Fitting an antibody to a charged strand surface

How can an antibody cover exposed nonpolar side chains while accommodating the charges around them? That is the problem posed by this site on a bacterial gamma-butyrobetaine hydroxylase-like N-terminal domain-containing protein, where leucines and an isoleucine lie among acidic residues and arginines. All structures and outcomes here are computed predictions, and none has been checked by experiment.

Target sequence: MNPAFQPVRLEASAEDQTLTVGWADEHVSTYSYEGLRRACPCAECRGGHAGMAEPVDPIVFELPSLMTYEIEELRPAGHYALQITWGDGHSSGLFRWETLRGYG

Starting antibody Fv: VH: EVQLVESGGGLVQPGGSLRLSCAASGFTFSVYRIHWVRQAPGQGLEWVAYIRLDKSEISYADSVKGRFTISADTSKNTAYLQMNSLRAEDTAVYYCARGKELLGLNGYTFYLDYWGQGTLVTVSS VL: DIQMTQSPSSLSASVGDRVTITCRASQSIGDNLAWYQQKPGKAPKLLIYSASILWSGVPSRFSGSRSGTDFTLTISSLQPEDFATYYCQQGDEYSGIWTFGQGTKVEIK

Here is the predicted structure of the unmutated complex.
Amino acid sequence: MNPAFQPVRLEASAEDQTLTVGWADEHVSTYSYEGLRRACPCAECRGGHAGMAEPVDPIVFELPSLMTYEIEELRPAGHYALQITWGDGHSSGLFRWETLRGYG
Amino acid sequence: EVQLVESGGGLVQPGGSLRLSCAASGFTFSVYRIHWVRQAPGQGLEWVAYIRLDKSEISYADSVKGRFTISADTSKNTAYLQMNSLRAEDTAVYYCARGKELLGLNGYTFYLDYWGQGTLVTVSS
Amino acid sequence: DIQMTQSPSSLSASVGDRVTITCRASQSIGDNLAWYQQKPGKAPKLLIYSASILWSGVPSRFSGSRSGTDFTLTISSLQPEDFATYYCQQGDEYSGIWTFGQGTKVEIK
Repeated sequence: MNPAFQPVRLEASAEDQTLTVGWADEHVSTYSYEGLRRACPCAECRGGHAGMAEPVDPIVFELPSLMTYEIEELRPAGHYALQITWGDGHSSGLFRWETLRGYG
Repeated sequence: EVQLVESGGGLVQPGGSLRLSCAASGFTFSVYRIHWVRQAPGQGLEWVAYIRLDKSEISYADSVKGRFTISADTSKNTAYLQMNSLRAEDTAVYYCARGKELLGLNGYTFYLDYWGQGTLVTVSS
Repeated sequence: DIQMTQSPSSLSASVGDRVTITCRASQSIGDNLAWYQQKPGKAPKLLIYSASILWSGVPSRFSGSRSGTDFTLTISSLQPEDFATYYCQQGDEYSGIWTFGQGTKVEIK
């Protein structure tokens, strides 16, 4: 497996409103909760199944946050993706590690 | 930069009262736990209390429940520890510290990432 | 309450020695353990969080590990600035109670 897509550390901080991923190639990515919620790849968030595989514009991770989010659970889906359970119960999107790494 | 500065320590008689302050800067005060940790002369660290304003959470060690009250004022970015009915065993350096909470794959972890330099409280007749 | 039992209470070591300090939790806490260093007259400093993750700026000679409820802080090659007292700590999400181990003093031999 390409080490750039292999997560070895995962840290969600409600205080900072960020998710941090450490990768096996020693790169560290930090994603805002706002950006992650806007980037959710599920059918509901994308307006249908046709948009589910398409990455969003990475600028969503640079936008000011309009609200405070909670993450209740982080769960790997096989070796290829991360499932995030939000405080409102939303959990239907799977964030592929390759897609997350592509965001920065 | 994250800073925490304690003040208000001093000499007080047993049964007396004292209020400590922890002035914070460089971060959003209301979303972090702010802790008091004390250390008696020649002894180890003892956790005392924390407050987290955004969730209205307060917790106390059993040794201080009913005698100490933690509070905070967001307009001043300051936490307070009101200490009443002081005893000789309350003599210590009192530190304030910022609490951190992380969710990972193996659940939550909790630690204190930044500390003040401490203020000395001496309870003596 | 969750109790943290540290050992040894003190040790003497020379510069260059491998030093191991242990901390045992009274029940399962997963990776919910941090290590702190304190020098005389100074506030504690965070060394390791989440059992094994080095805090920013901490030298790589420090490492942390877990086996069940047993946690280990290792200094691979002791340096003069490492003579200090070390504490482990956990915070309990459910009770809201935080506890420290009693400390391990590392002294020059």

Numbering is sequential along each chain, and antibody residues are marked heavy or light. Each variant is made from, and compared with, the parent sequence, meaning the best design so far.

Problem. Heavy G99D replaces a CDR-H3 glycine that grazes target E15. Claim: the variant and the parent sequence are predicted to bind about equally. True or false?

Solution. False; the variant is predicted to bind worse. The aspartate sits near target E15, where the like charges probably repel. Heavy K55 and K100 lose their salt bridges to target E70 and E15, respectively, and heavy L105 leaves target P76. The parent sequence stays.

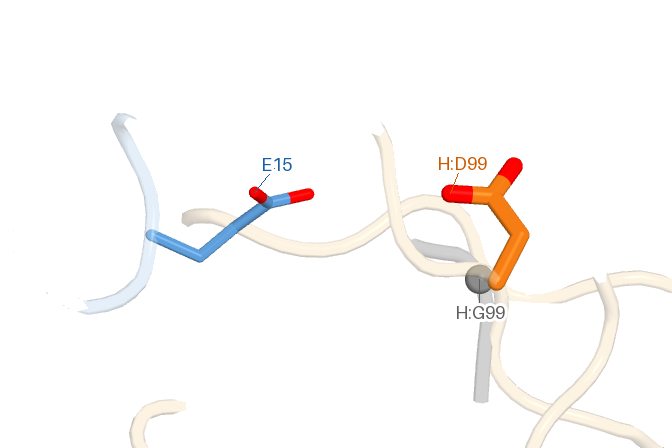
Heavy G99D beside target E15, with the old side chain in gray, the new one in orange and target residues in blue. In every panel, a dashed line is a polar contact in that particular model; the discussion ignores those that don't recur across predictions.

Problem. Heavy Y32 in CDR-H1 rests against target E15 and hydrogen-bonds to D16, while framework residue light Y49 hydrogen-bonds to target R9 and E11. Is the antibody predicted to bind better with heavy Y32F + light Y49W?

Solution. No, far worse. The model cannot place the variant reliably, so its contacts are unknown. Both substitutions remove a hydroxyl, which may cost hydrogen bonds, but neither can be blamed alone. Both are dropped.

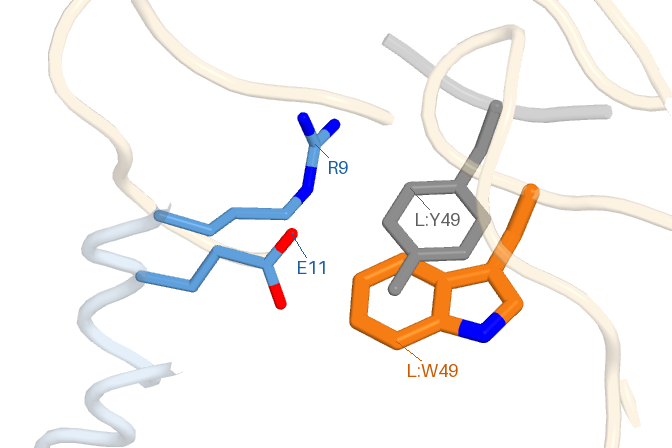
Light Y49W with target R9 and E11.

Problem. Heavy L102 in CDR-H3 lies against target E11 and S13. Is predicted binding impaired by heavy L102F?

Solution. Yes, severely, and no dependable complex emerges. Phenylalanine is also nonpolar, so the likely difficulty is shape: a larger, rigid ring may not fit against the strand. The leucine stays.

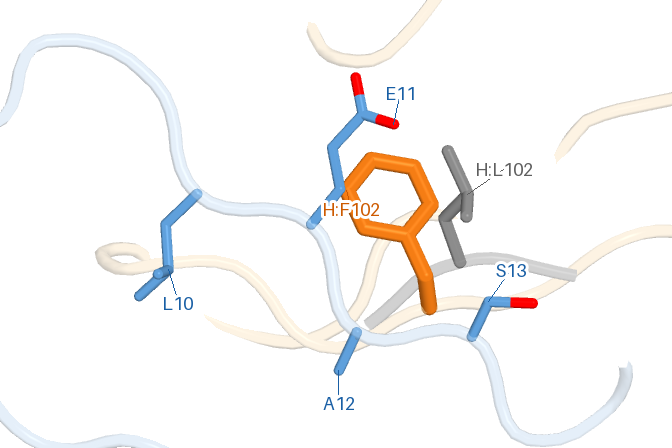
Heavy L102F with target L10, E11, A12 and S13.

Problem. Heavy E101 in CDR-H3 makes a backbone hydrogen bond to target E15, with the two acidic side chains close together. Claim: the heavy E101K variant and the parent sequence bind about equally in the model. True or false?

Solution. False; the variant is predicted to bind better. The backbone bond persists and the like-charge pairing disappears. Relief of repulsion may explain the gain here, although heavy K100 loses its salt bridge to target E15, so the balance could depend on context. This variant becomes the parent sequence.

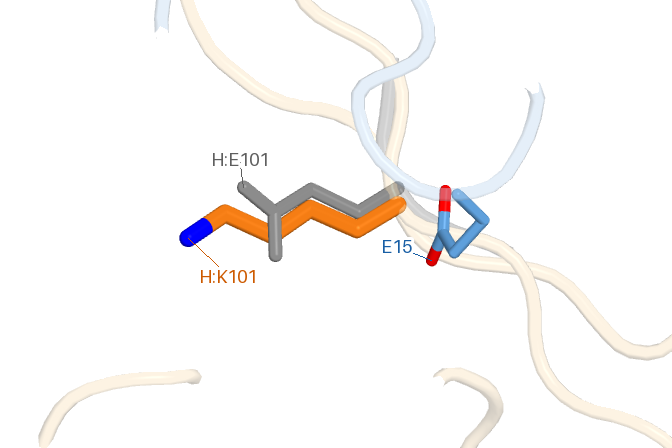
Heavy E101K with target E15.

Problem. In CDR-H3, heavy L102 contacts target E11 and S13. Heavy L103 covers target I71, E73 and L74 and pairs its backbone with that of A12, while heavy Y108 brushes target I71. Is the antibody expected to bind better with heavy L102Q + L103E + Y108R?

Solution. No, far worse, with no trustworthy placement. Putting a carboxylate against nonpolar residues and near target E73 is a plausible cause, though the substitutions are not separated. The parent sequence stands.

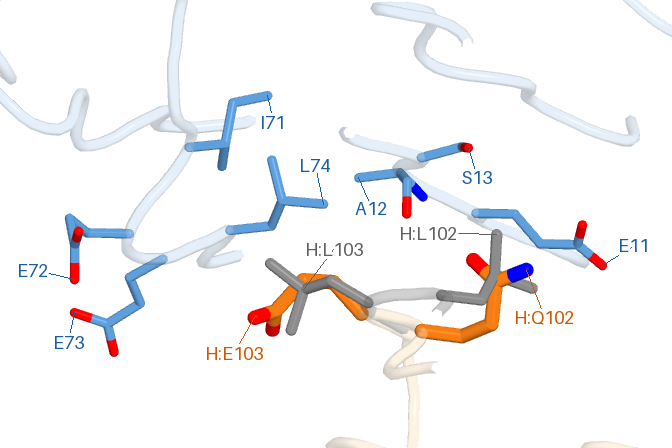
Heavy L103E + L102Q with target E11, A12, S13, I71, E72, E73 and L74.

Problem. Heavy Y32 contacts target E15 and D16, light Y49 hydrogen-bonds to target R9 and E11, and light I53 in CDR-L2 leans on target R9. Is modelled binding impaired by heavy Y32V + light Y49R + light I53L?

Solution. Yes, it is impaired. Heavy V32 still meets target E15 but cannot bond to D16, and light L53 keeps the contact with target R9. Light R49 forms a salt bridge with target E11 but also approaches the positive R9, which may offset that attraction. Heavy K100 loses its bond to target S13, and heavy L102 its packing against target E11. None of these substitutions is kept.

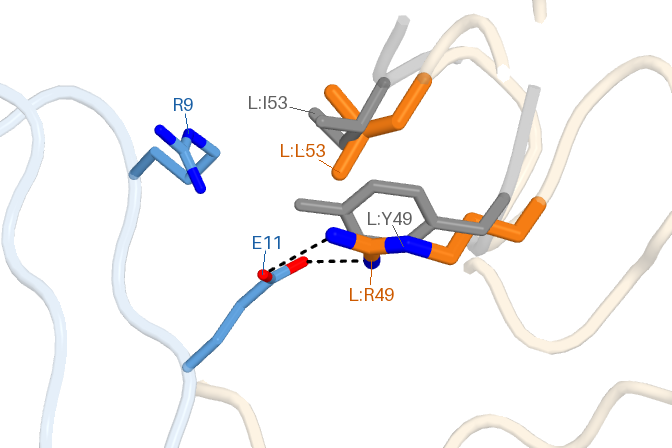
Light Y49R + I53L with target R9 and E11.

Problem. Heavy L102 lies over target E11 and S13, heavy L103 over target I71, E73 and L74, and their neighbour heavy G104 just reaches target L10. Claim: heavy L102Y + L103A + G104S leaves predicted binding about equal. True or false?

Solution. False; predicted binding is far worse, and the bound arrangement is uncertain. Tyrosine may fit poorly, as phenylalanine seems to, while alanine removes most of a nonpolar contact. Their shares of the loss, and that of serine, are unknown. The variant is discarded.

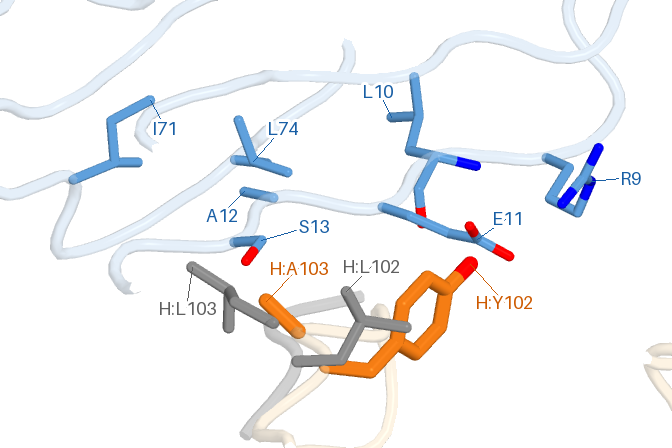
Heavy L103A + L102Y, superimposed on the parent's pose, with target R9, L10, E11, A12, S13, I71 and L74.

Problem. Heavy G104 and Y108 make glancing contact with target L10 and I71, respectively, and light I53 rests on target R9. Does the antibody bind better in the model with heavy G104T + heavy Y108R + light I53T?

Solution. Yes, better. Heavy R108 forms a salt bridge with target E72 and hydrogen-bonds to its backbone. Heavy T104 only skims target L10 and E11, as light T53 does target R9 and E11. The arginine offers the most visible explanation, but its contribution is not isolated. All three substitutions enter the parent sequence.

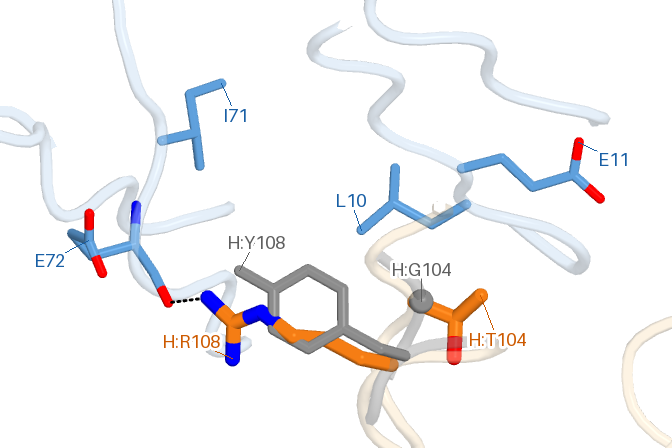
Heavy Y108R + G104T with target L10, E11, I71 and E72.

Problem. Heavy Y32 lies against target E15 and bonds to D16, whereas heavy F110 in CDR-H3 has no consistent target contact. Is predicted binding impaired by heavy Y32H + F110Y?

Solution. No, it is preserved. Heavy H32 keeps a ring against target E15 without bonding to D16, suggesting that this bond is dispensable here. Heavy Y110 gains no lasting contact. The parent sequence is unchanged.

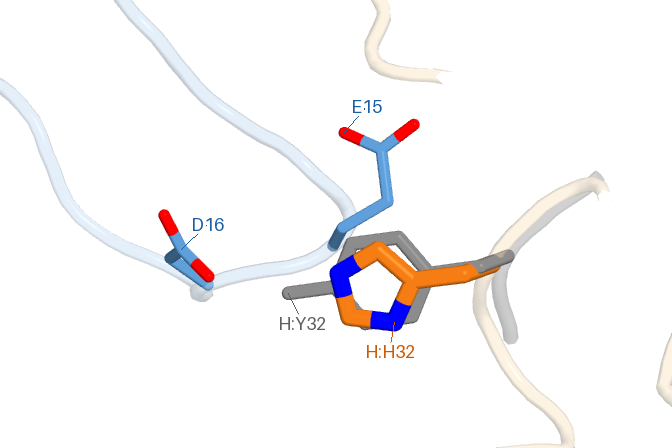
Heavy Y32H with target E15 and D16.

Problem. Heavy Y32 contacts target E15 and D16, and heavy R108 holds both the side chain and backbone of target E72. Claim: the heavy Y32S + R108K variant is expected to bind about as well as the parent sequence. True or false?

Solution. False; it is expected to bind worse. Heavy S32 scarcely reaches target E15, and heavy K108 only grazes target E72. Serine may be too small, and lysine lacks arginine's broad hydrogen-bonding group. Heavy L105 also loses target L74. New contacts with target E70, a salt bridge from heavy R52 and packing from heavy K55, apparently do not compensate. The variant is set aside.

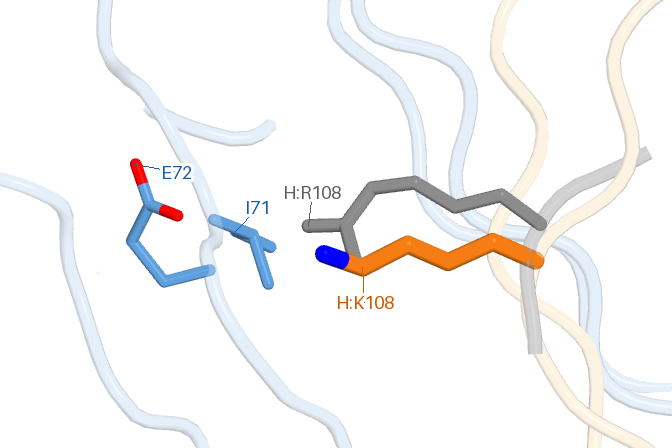
Heavy R108K with target I71 and E72.

Problem. Heavy K101 bonds through its backbone to target E15, and heavy T104 skims target L10 and E11. Is the antibody predicted to bind better with heavy K101A + T104N?

Solution. No, about the same. Heavy A101 keeps the backbone bond, so a positive charge seems unnecessary there. Heavy N104 lightly touches target L10 and L74, heavy L105 gains contact with target R75, and heavy R108 loses its bond to the target E72 backbone. Neither substitution is carried forward.

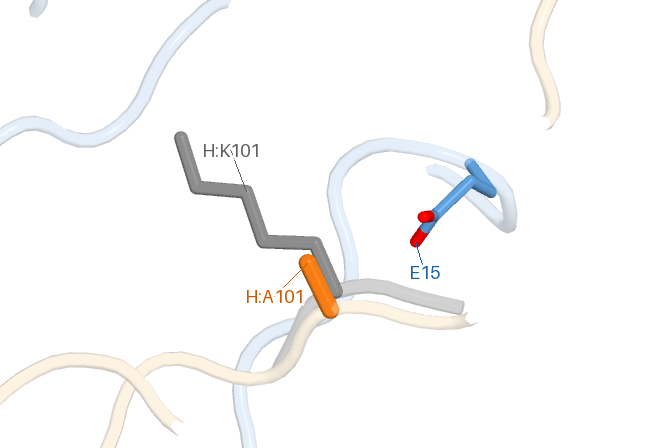
Heavy K101A with target E15.

Problem. Heavy K101 has its backbone bond to target E15, while heavy Y111 in CDR-H3 makes no persistent target contact. Is computed binding impaired by heavy K101E + Y111F?

Solution. Not at all; it is predicted to be enhanced. The restored glutamate keeps the backbone bond and again sits near target E15, while heavy K100 regains its salbridge partner in that same residue. Heavy R108 loses both interactions with target E72, and heavy F111 makes no regular contact. These contacts do not explain the gain; an indirect effect on loop shape is possible. This variant becomes the parent sequence.

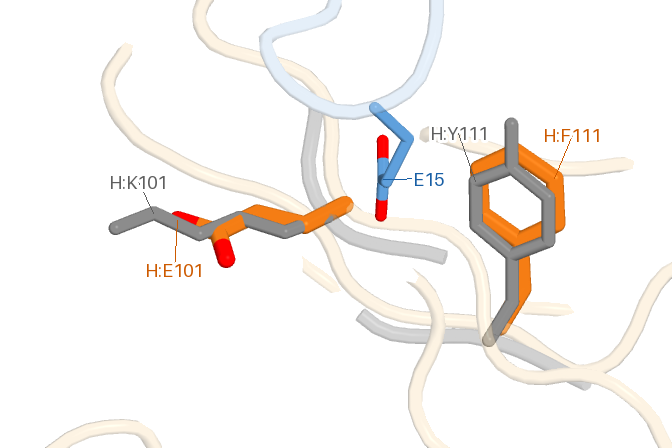
Heavy K101E + Y111F with target E15.

Problem. Heavy S56 in CDR-H2 has no sustained contact with the target. Claim: the heavy S56N variant and the parent sequence are predicted to bind about equally. True or false?

Solution. True, about equally. Asparagine finds no stable partner either, which probably explains why this polar exchange matters little. The serine is retained.

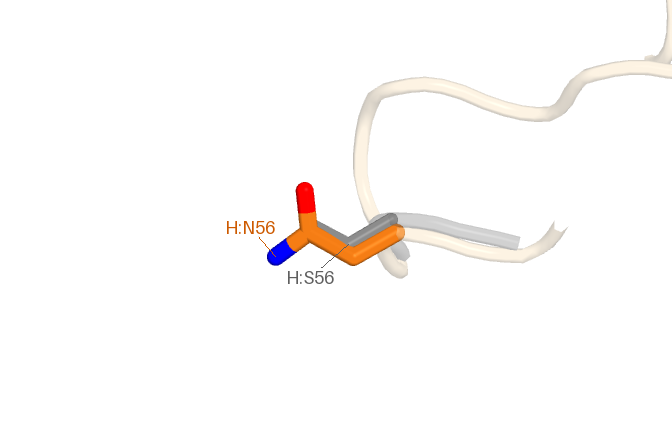
Heavy S56N, with no target residue near enough to be drawn.

Problem. Heavy L105 in CDR-H3 covers target L10 and L74. Light Y49 now packs against and bonds to target E11, and light T53 brushes target R9 and E11. Is modelled binding better with heavy L105V + light Y49D + light T53S?

Solution. No, worse. Heavy V105 keeps both nonpolar contacts and adds target P76, while light S53 grazes target E11. Light D49 puts a negative charge beside that glutamate in place of a hydrogen bond, a likely but unproven cause of the loss. The parent sequence stays.

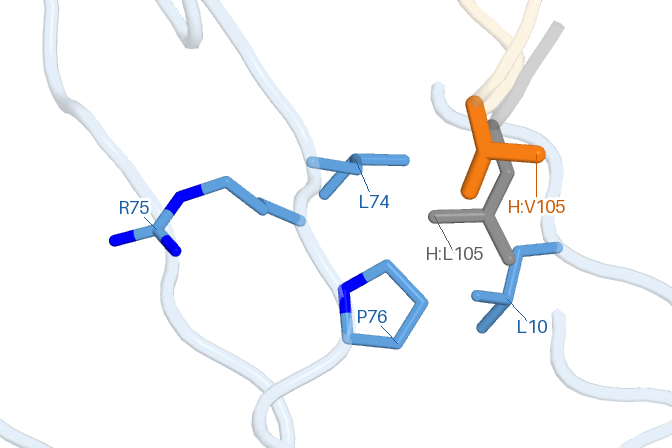
Heavy L105V with target L10, L74, R75 and P76.

Problem. Heavy K100 in CDR-H3 hydrogen-bonds to target S13 and forms salt bridges with E15 and D16. Heavy E101 bonds through its backbone to target E15, and heavy T104 just reaches target L10. Is predicted binding impaired by heavy K100L + E101D + T104E?

Solution. Yes, greatly, and the model settles on no reliable complex. Removing the lysine and adding an acid probably makes the loop too negative for this surface, though the individual effects are unresolved. The variant is dropped.

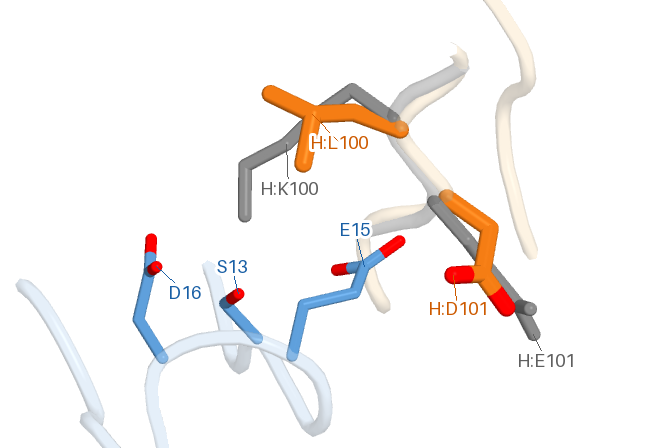
Heavy E101D + K100L, superimposed on the parent's pose, with target S13, E15 and D16.

The best design overall carries heavy G104T + heavy Y108R + heavy Y111F + light I53T, with heavy E101 back as it began. It is predicted to bind far better than the starting antibody, and its interface is modelled with confidence.

Final antibody Fv: VH: EVQLVESGGGLVQPGGSLRLSCAASGFTFSVYRIHWVRQAPGQGLEWVAYIRLDKSEISYADSVKGRFTISADTSKNTAYLQMNSLRAEDTAVYYCARGKELLTLNGRTFFLDYWGQGTLVTVSS VL: DIQMTQSPSSLSASVGDRVTITCRASQSIGDNLAWYQQKPGKAPKLLIYSASTLWSGVPSRFSGSRSGTDFTLTISSLQPEDFATYYCQQGDEYSGIWTFGQGTKVEIK

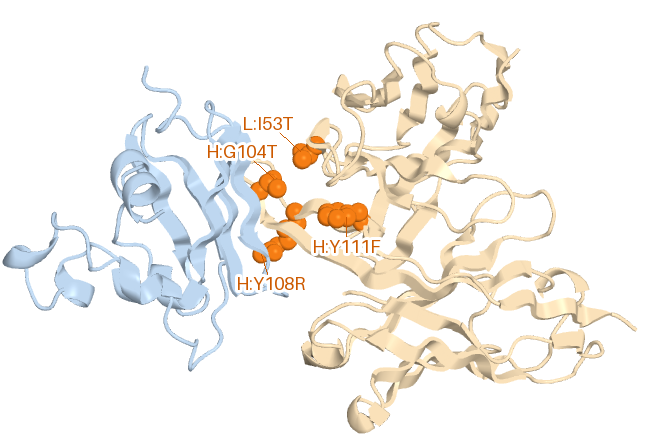
The whole final complex, with the target in pale blue, the antibody in pale orange and side chains that differ from the start as orange spheres.

For this target, the predictions favor an aliphatic CDR-H3 segment along the strands: heavy L102 against target E11 and S13, heavy L103 against target I71, E73 and L74 with a backbone bond to A12, and heavy L105 against target L10 and L74. Around it, they favor a positive heavy K100 facing target E15 and D16, a ring at heavy 32 joining heavy V31 against target E15, and light Y49 bonding to target E11. Heavy K55 adds a salt bridge to target E70.

Heavy 101 bonds through its backbone and appears to accept varied side chains. The four retained substitutions are supported only in combination, and none makes a firm target contact in the final model. The clearest things to avoid are aspartate at heavy 99 and phenylalanine at heavy 102. Combined substitutions also argue against shrinking or charging heavy L103, removing the charge of heavy K100, or replacing light Y49.